# Side-chain replacements in a minibinder against a CoA-binding domain protein

## The starting interface

The starting design is a helical minibinder of 63 residues, modelled with its second and third helices against a CoA-binding domain-containing protein from the Terrabacteria group. All structures and effects on binding described here come from a structure prediction model, not from experiment.

Starting design: RNAYEELYEEMMREFERRRREAEDDEDEYIKGMEQQMIKLFRYLKEQGKTPEEIALIFYYIMQ

Target, possibly one domain of the full protein: MSINLNQDDTAMREVLTQGRVIALVGYSNKPERASYQVGQFLRNVGYRVYPVNPAFTGIDGQSCYPNLTAIPEPIDIVNVFRRSEYLAEIVEEAIAVQAKTVWAQSGIFDAQAAEIALNGGLNIAMNCCIKIEYYRLNIPIHP

Predicted starting complex, target first:
């Protein structure tokens, strides 16, 4: 059953605790950008992070993927750093690749995208930073 | 004034500074972060964390 994680700390804790593979959509290789900093955090606490940005081809010395389909393993969490108007299409892509959860970062919200996600079998979180929730929920470091 | 209030005010000053310095595409992110951090502060205090423990958590989140 798909869950709106913003309303369910137990489900949110389970998603963060059980998840291993994160696709980070809207990745930037600029150290001052939130998507870079959160991406480093997620790797530091033990997640496998696949950066996704169609403008990158891996030339910058980091593996980067043009879309979710290109990622070579099942995705637990699609972590979104794109503006709200792109969220629905990212949710559709996440459904198509059978990801488990879409997690839209602070300031990113689209009620229609959330409905699409829930109807498509995805858990959804919006307008919250995964780094902040990780600390709030006391998630253990992944081995 | 107690140490929790001093920490809360320091946090609010930091977010005010970041909002003043924000570029166009980060304004909504900083506002969202601020709201989440207020909720986190209240939660950690309710769970019995000391001001020093809360400050350390905020340090790691904010870098």
């Amino acid at each position: 059953m798909s869950i709106n994680l913003n309303q369910d700390d137990t489900a949110m804790r389970e998603v963060l605790t059980q998840g291993r593979v994160i696709a980070l959509v809207g990745y930037s290789n600029k150290p001052e950008r939130a998507s870079y900093q959160v991406g480093q955090f997620l790797r530091n606490v033990g997640y496998r992070v696949y950066p996704v940005n169609p403008a990158f081809t891996g030339i910058d010395g980091q593996s980067c993927y043009p879309n979710l389909t290109a990622i070579p393993e099942p995705i637990d969490i699609v972590n979104v750093f794109r503006r709200s108007e792109y969220l629905a299409e990212i949710v559709e892509e996440a459904i198509a690749v059978q990801a488990k959860t879409v997690w839209a970062q602070s300031g990113i919200f689209d009620a229609q995208a959330a409905e699409i996600a829930l109807n498509g079998g995805l858990n959804i979180a919006m307008n919250c930073c995964i780094k902040i929730e990780y600390y709030r929920l006391n998630i253990p470091i992944h081995p | 004034r107690n140490a929790y209030e001093e920490l809360y005010e320091e946090m609010m000053r930091e977010f005010e500074r970041r909002r003043r310095e924000a570029e166009d595409d980060e304004d909504e992110y900083i506002k969202g972060m601020e709201q989440q951090m207020i909720k986190l502060f209240r939660y950690l205090k309710e769970q019995g964390k000391t001001p020093e423990e809360i400050a350390l958590i905020f340090y790691y989140i904010m870098q």

Along binder helix 2, Asp25 forms a salt bridge with target Arg33, and Tyr29 lies against target Ala34 and Ser106. The binder's Met33, Gln36 and Met37 gather around target Ile132, while its Leu40 and Tyr43 meet target Arg136. On helix 3, Ile57, Tyr60 and Ile61 rest on target Tyr135, and the binder's C-terminal backbone hydrogen-bonds to target Lys131.

Each trial makes one or more replacements in the best binder so far, called the incumbent, and is judged against it.

## Contacts around target Ile132

In trial 1, with Ile61Arg, the binder's predicted hold on the target loosens. Ile61 lies against target Ile132 and Tyr135, with its backbone bonded to target Lys131, whereas the arginine variant cannot be placed reliably. A long, charged side chain probably suits this nonpolar surface poorly. The starting design remains the incumbent.

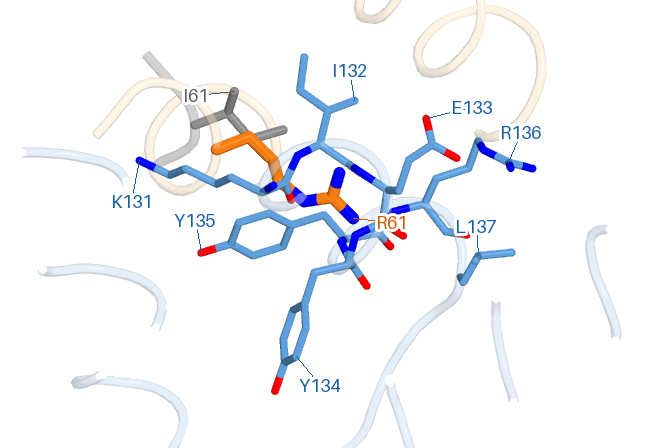
Ile61Arg laid onto the earlier design's pose, with the old side chain gray, the new one orange and target residues, including Lys131, Ile132 and Tyr135, blue. Only one of the repeated predictions is pictured each time, with dashes for its possible hydrogen bonds; the discussion ignores those that don't recur across predictions.

In trial 2, computed binding after Gln36Asp is worse than that of the incumbent. Gln36 touches target Cys128, Cys129 and Ile132 and hydrogen-bonds to the target's Glu133 and Cys129 backbone. Aspartate yields no dependable binding mode, perhaps because its side chain cannot donate a hydrogen bond and would bring negative charge near Glu133. The replacement is dropped.

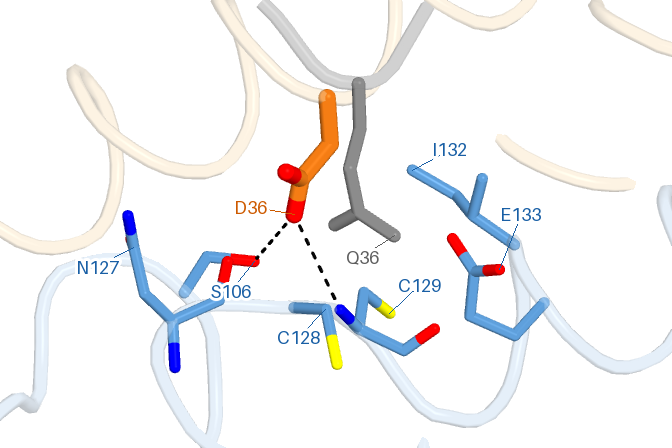
Gln36Asp, with target residues including Cys128, Cys129, Ile132 and Glu133.

With Leu40Lys in place in trial 3, the target is predicted to be engaged less well than by the incumbent. Leu40 leans on target Arg136, and with lysine the binder's position becomes uncertain. Exchanging a hydrophobic contact for a positive charge beside an arginine is a plausible cause. Leucine stays.

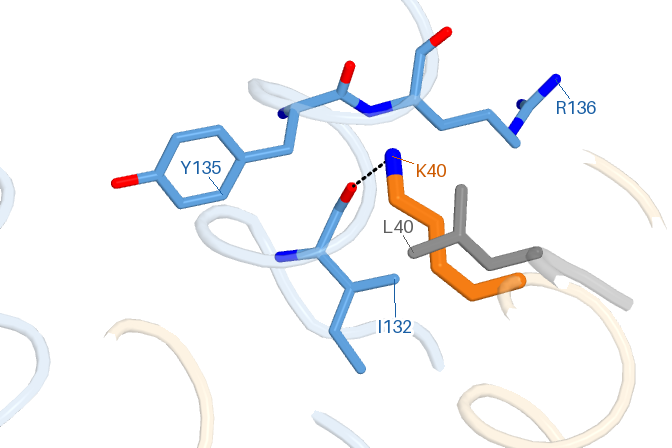
Leu40Lys, with target Ile132, Tyr135 and Arg136.

For Gln36Asn, in trial 4, the model expects binding to rise sharply. Asparagine gives up the glutamine's packing and its bond to target Glu133, but keeps the hydrogen bond to the target's Cys129 backbone and adds others to Ser106 and the Asn127 backbone. Binder Leu40 now reaches target Ile132, while binder Ile57 leaves target Tyr135. The shorter, neutral amide appears to match the polar groups of these target loops and may let helix 2 settle closer. This variant becomes the incumbent.

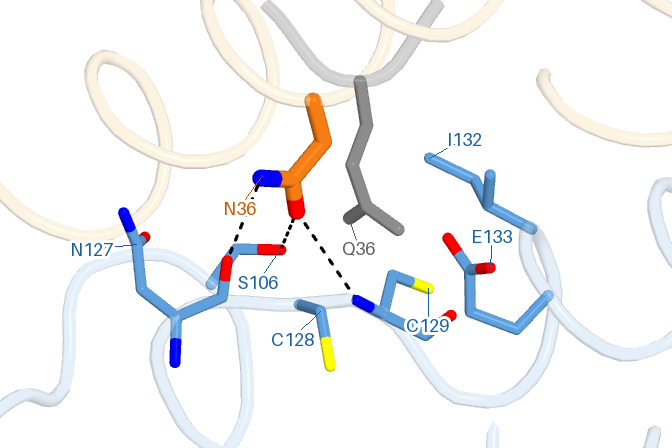
Gln36Asn, with target residues including Ser106, Asn127, Cys129 and Glu133.

In trial 5, with Ile61Lys, the modelled hold on the target loosens greatly. As with arginine, no trustworthy arrangement replaces the one in which isoleucine covers target Ile132 and Tyr135. The two results suggest that this patch needs a nonpolar partner, and target Lys131 nearby may also disfavor positive charge. Ile61 is retained.

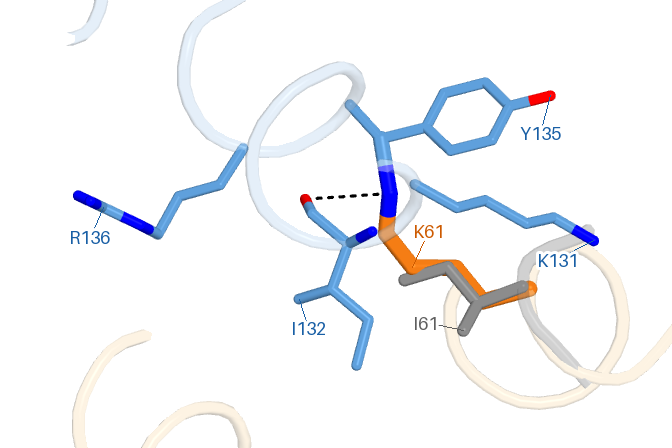
Ile61Lys, with target Lys131, Ile132, Tyr135 and Arg136.

## The C-terminal ends of binder helices 2 and 3

In trial 6, predicted binding after Tyr60Lys is better than that of the incumbent. Both residues lie against target Tyr135 and bond through their backbone to target Lys131, so the contacts do not explain the gain. Lysine's methylene chain can apparently stand in for the ring here. Lys60 is carried forward with Asn36.

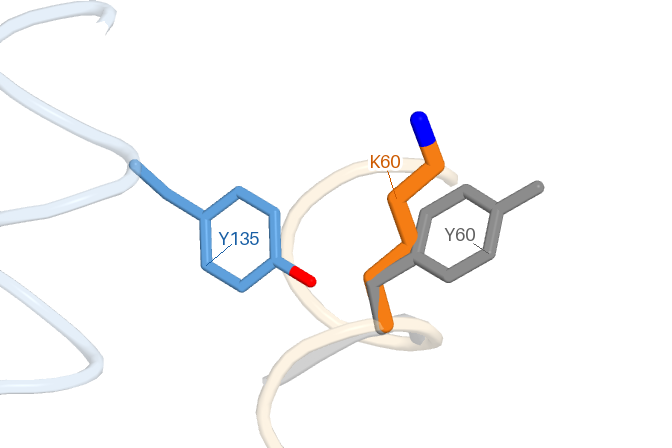
Tyr60Lys beside target Tyr135.

With Lys45Arg in place in trial 7, the target is expected to be engaged about as well as by the incumbent. Neither residue makes a lasting contact with the target, and the positive charge is conserved, which is consistent with so little change. The replacement is not adopted.

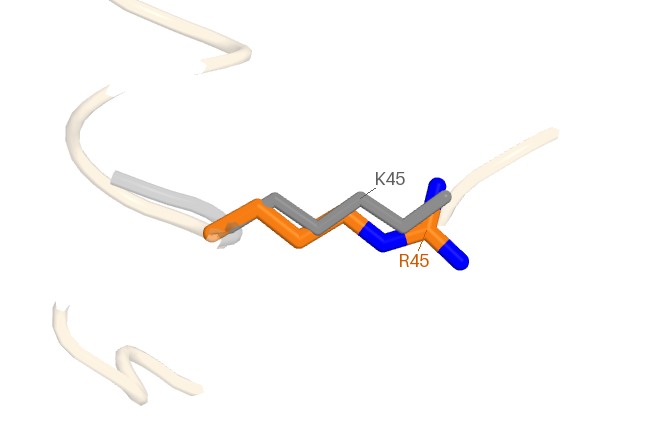
Lys45Arg, with no target residue near enough to be drawn.

For Leu40Ile together with Gln63Met, in trial 8, the model expects binding to fall. Isoleucine meets target Ile132 and Arg136 just as leucine does. Binder residue 63 only grazes target Lys131, both in the current incumbent and in the variant. Branching next to the helix backbone or a nonpolar terminal residue could be unfavorable, but the contacts show no cause and the two effects cannot be separated. Neither replacement is kept.

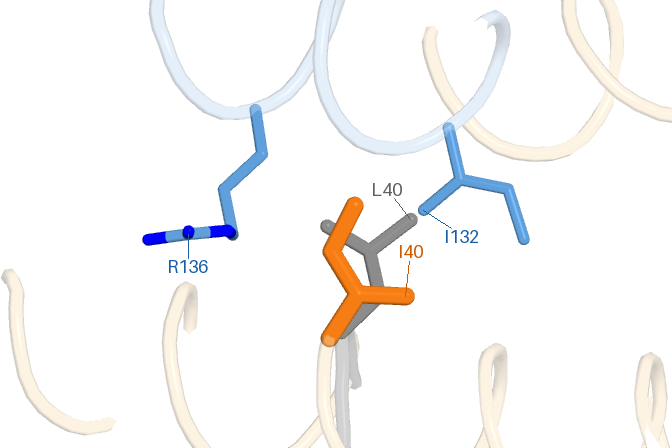
Leu40Ile, with target Ile132 and Arg136.

In trial 9, with Gln63Asp, the binder's hold is predicted to loosen. An acid might seem a natural partner for target Lys131, yet aspartate, like glutamine, makes only marginal contact and forms no salt bridge. The contacts leave this loss unexplained, and Gln63 stays.

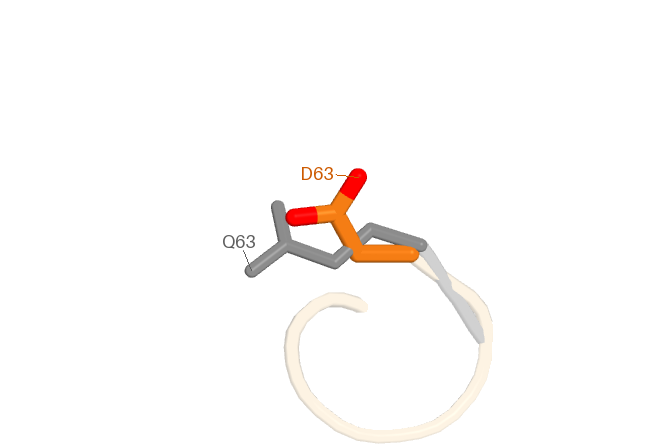
Gln63Asp, with no target residue within drawing range.

## Along binder helix 2 and its flanks

In trial 10, computed binding after Asp25Thr and Asn36Leu is far worse than that of the incumbent. Thr25 reduces the salt bridge with target Arg33 to a hydrogen bond, although binder Glu26 gains contact with that arginine. Leu36 fits against target Ser106, Asn127, Cys128, Cys129 and Ile132 but makes none of the asparagine's hydrogen bonds. Covering polar groups without bonding to them is probably costly, though either replacement could account for the loss. Both are discarded.

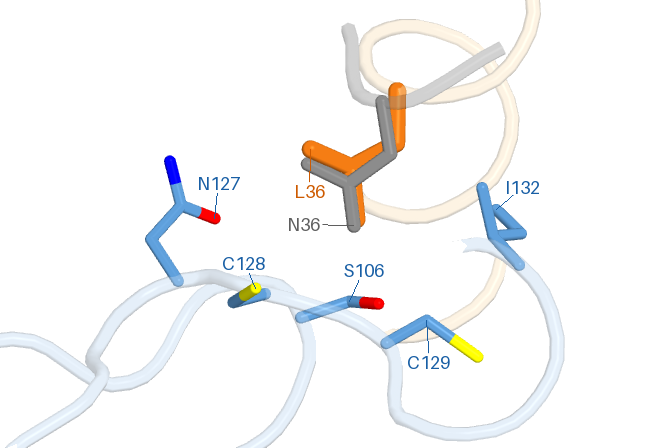
Asn36Leu, with target Ser106, Asn127, Cys128, Cys129 and Ile132.

With Met12Leu and Tyr43Trp in place in trial 11, the target is predicted to be engaged better than by the incumbent. Position 12, on binder helix 1, has no persistent target contact before or after. Trp43 takes over the tyrosine's contact with target Arg136, and the backbone of binder Gln63 regains its hydrogen bond to target Lys131. The broader indole may cover the arginine better, but an effect of Leu12 on the binder's own fold cannot be excluded. Both replacements pass into the incumbent.

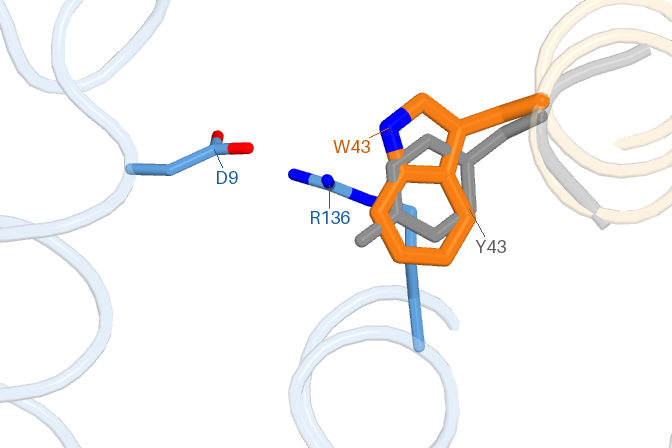
Tyr43Trp, with target Asp9 and Arg136.

For Asn36Thr, in trial 12, the model expects binding to fall steeply. Asparagine links target Ser106 with the backbone of target Asn127 and Cys129, whereas the threonine variant has no well-defined placement. Being small and polar seems insufficient, as a hydroxyl on a short, branched side chain probably cannot span the same partners. Asn36 is retained.

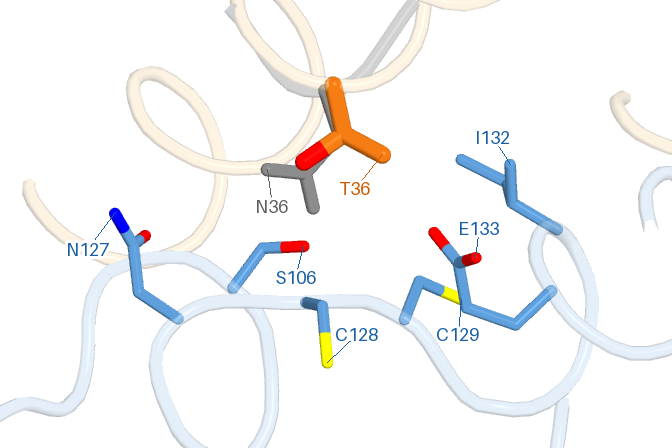
Asn36Thr, with target residues including Ser106, Asn127 and Cys129.

In trial 13, with Glu26Asp and Lys60Ile, the modelled hold on the target loosens. Where Glu26 rests against target Arg33, Asp26 forms a salt bridge with it. Ile60 still touches target Tyr135 but lacks the backbone bond to target Lys131, and binder Gln35 gains a hydrogen bond to target Asn127. The lost bond may matter, but this trial cannot assign the decline to either replacement. The incumbent stands.

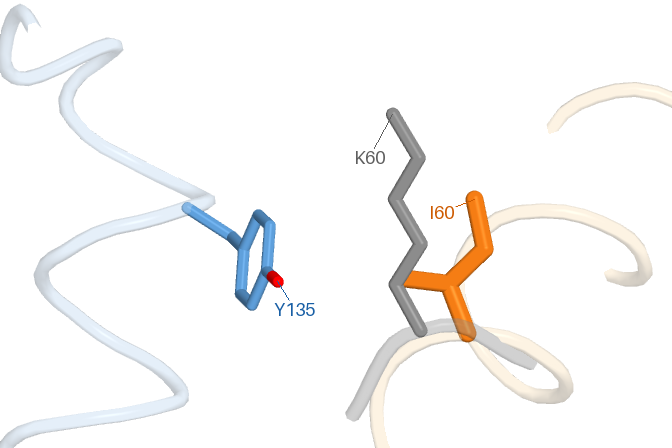
Lys60Ile beside target Tyr135.

In trial 14, predicted binding after Glu26Asp alone is worse than that of the incumbent. A salt bridge again replaces the packing against target Arg33, so the longer glutamate may offer a better fit that outweighs the ion pair. This replacement could by itself explain the previous result, leaving the effect of Lys60Ile unresolved. Glu26 stays.

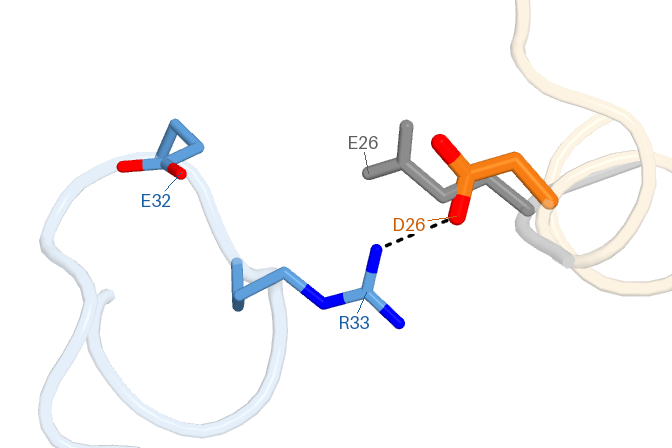
Glu26Asp, with target Glu32 and Arg33.

With Asn36Gln and Glu46Ala in place in trial 15, the target is expected to be engaged far less well than by the incumbent. Gln36 recovers its original contacts, including the bond to target Glu133, at the expense of those to target Ser106 and Asn127. Binder Met33 also parts from target Ser106 and Cys129, and binder Leu40 from target Ile132. Position 46 makes no regular target contact in either form, although that does not rule out an effect. The pair is set aside.

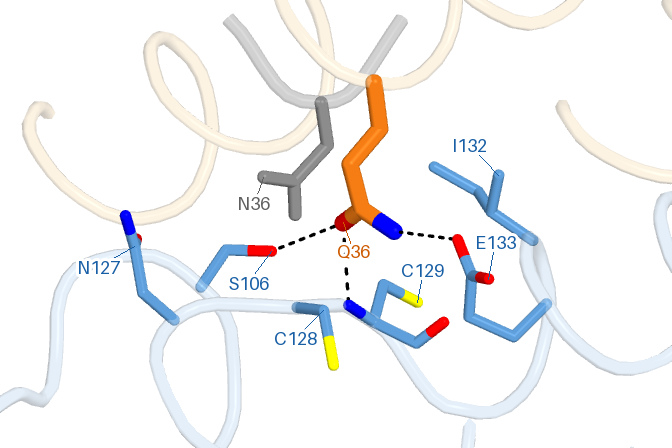
Asn36Gln in trial 15, with target residues including Ser106, Cys129 and Glu133.

For Asn36Gln alone, in trial 16, the model expects binding to fall sharply, so the loss does not require Glu46Ala. The same hydrogen bonds are exchanged, and binder Met33 and Leu40 lose the same contacts. A new bond from binder Glu26 to the backbone of target Ala34 does not compensate. One extra methylene appears to disturb packing a helical turn away on either side. Asn36 remains.

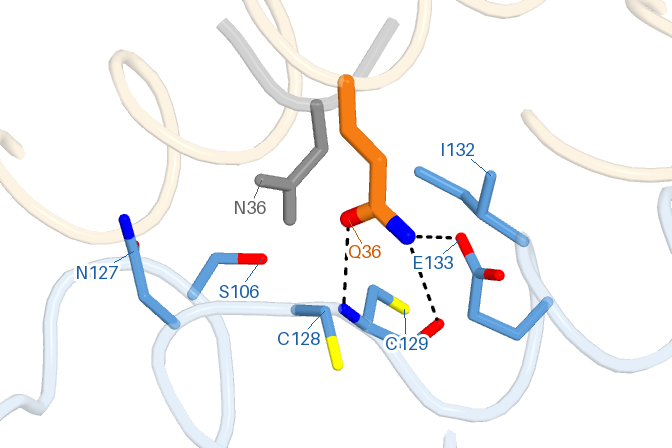
Asn36Gln in trial 16, with target residues including Asn127, Cys129 and Ile132.

In trial 17, with Gly32Ala, the binder's predicted hold tightens. Glycine only brushes target Ser106, Gly107 and Asn127, whereas alanine sits against Ser106. Binder Met33 loses its own contact with that serine, and binder Glu26 gains a hydrogen bond to the backbone of target Ala34. The methyl group probably fills a small gap, and alanine's greater helix propensity may also steady helix 2. Ala32 joins the incumbent.

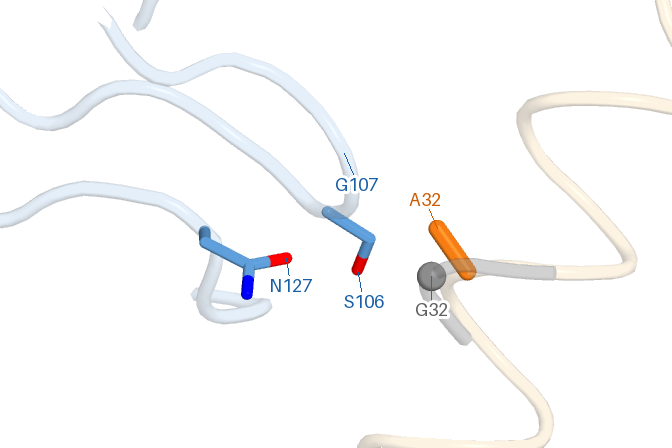
Gly32Ala, with target Ser106, Gly107 and Asn127.

In trial 18, computed binding after Lys45Arg is on par with that of the incumbent. As in the earlier background, neither side chain engages the target consistently, and lysine is kept.

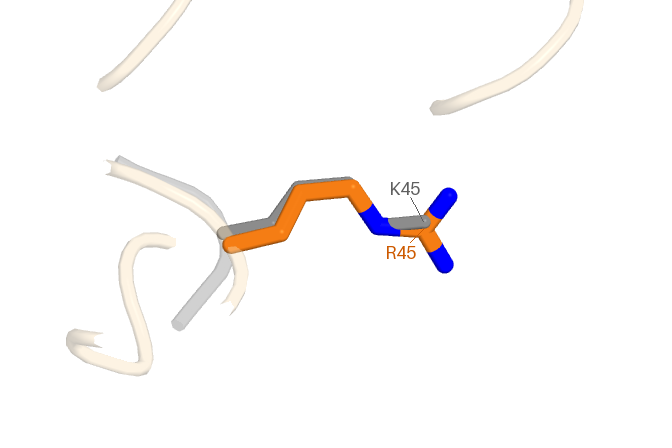
Lys45Arg in trial 18, with no target residue close enough to appear.

## The whole interface

The best design is that of trial 17, carrying Met12Leu, Gly32Ala, Gln36Asn, Tyr43Trp and Tyr60Lys. It is predicted to bind far better than the starting design, and its interface is modelled with confidence.

Final design: RNAYEELYEEMLREFERRRREAEDDEDEYIKAMEQNMIKLFRWLKEQGKTPEEIALIFYKIMQ

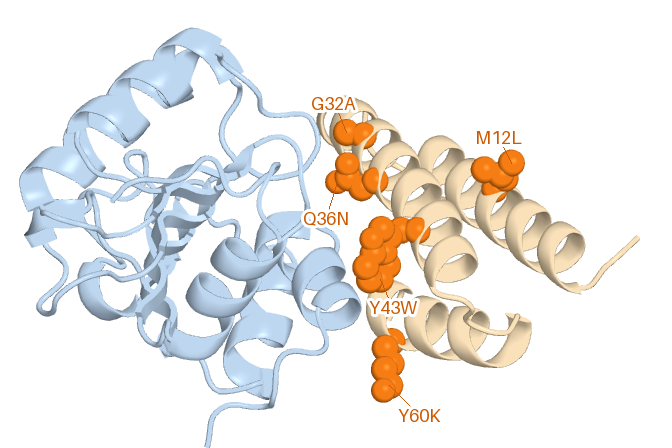
The final complex, with the target pale blue, the binder pale orange and the side chains that differ from the start as orange spheres.

Above all, the predictions favor asparagine at binder position 36, where a short, neutral amide bonds to the target's Ser106 and the backbone of its Asn127 and Cys129. They prefer alanine to glycine at binder position 32. Binder Met33, Met37, Leu40 and Ile61 form a nonpolar surface around target Ile132, and binder Tyr29 covers target Ala34, Phe81 and Ser106, although the methionines and the tyrosine are never varied.

At one end of the site, the favored design meets target Arg33 with Asp25 and Glu26. Binder Glu23 lies near the like charge of target Glu32, a possible but untested liability. At the other end, binder Trp43 lies on target Arg136, though its benefit is seen only together with Leu12. Lysine is preferred to tyrosine at binder position 60, beside target Tyr135, and the backbone of binder Ile61 and Gln63 bonds to target Lys131.

The predictions disfavor positive charge at binder positions 40 and 61, aspartate at 26, 36 or 63, and threonine or the longer glutamine in place of Asn36. Leucine at 36 is also suspect, though tried only in a pair. Overall, they favor a closely fitted polar contact bordered by nonpolar packing, and an added salt bridge does not by itself improve predicted binding.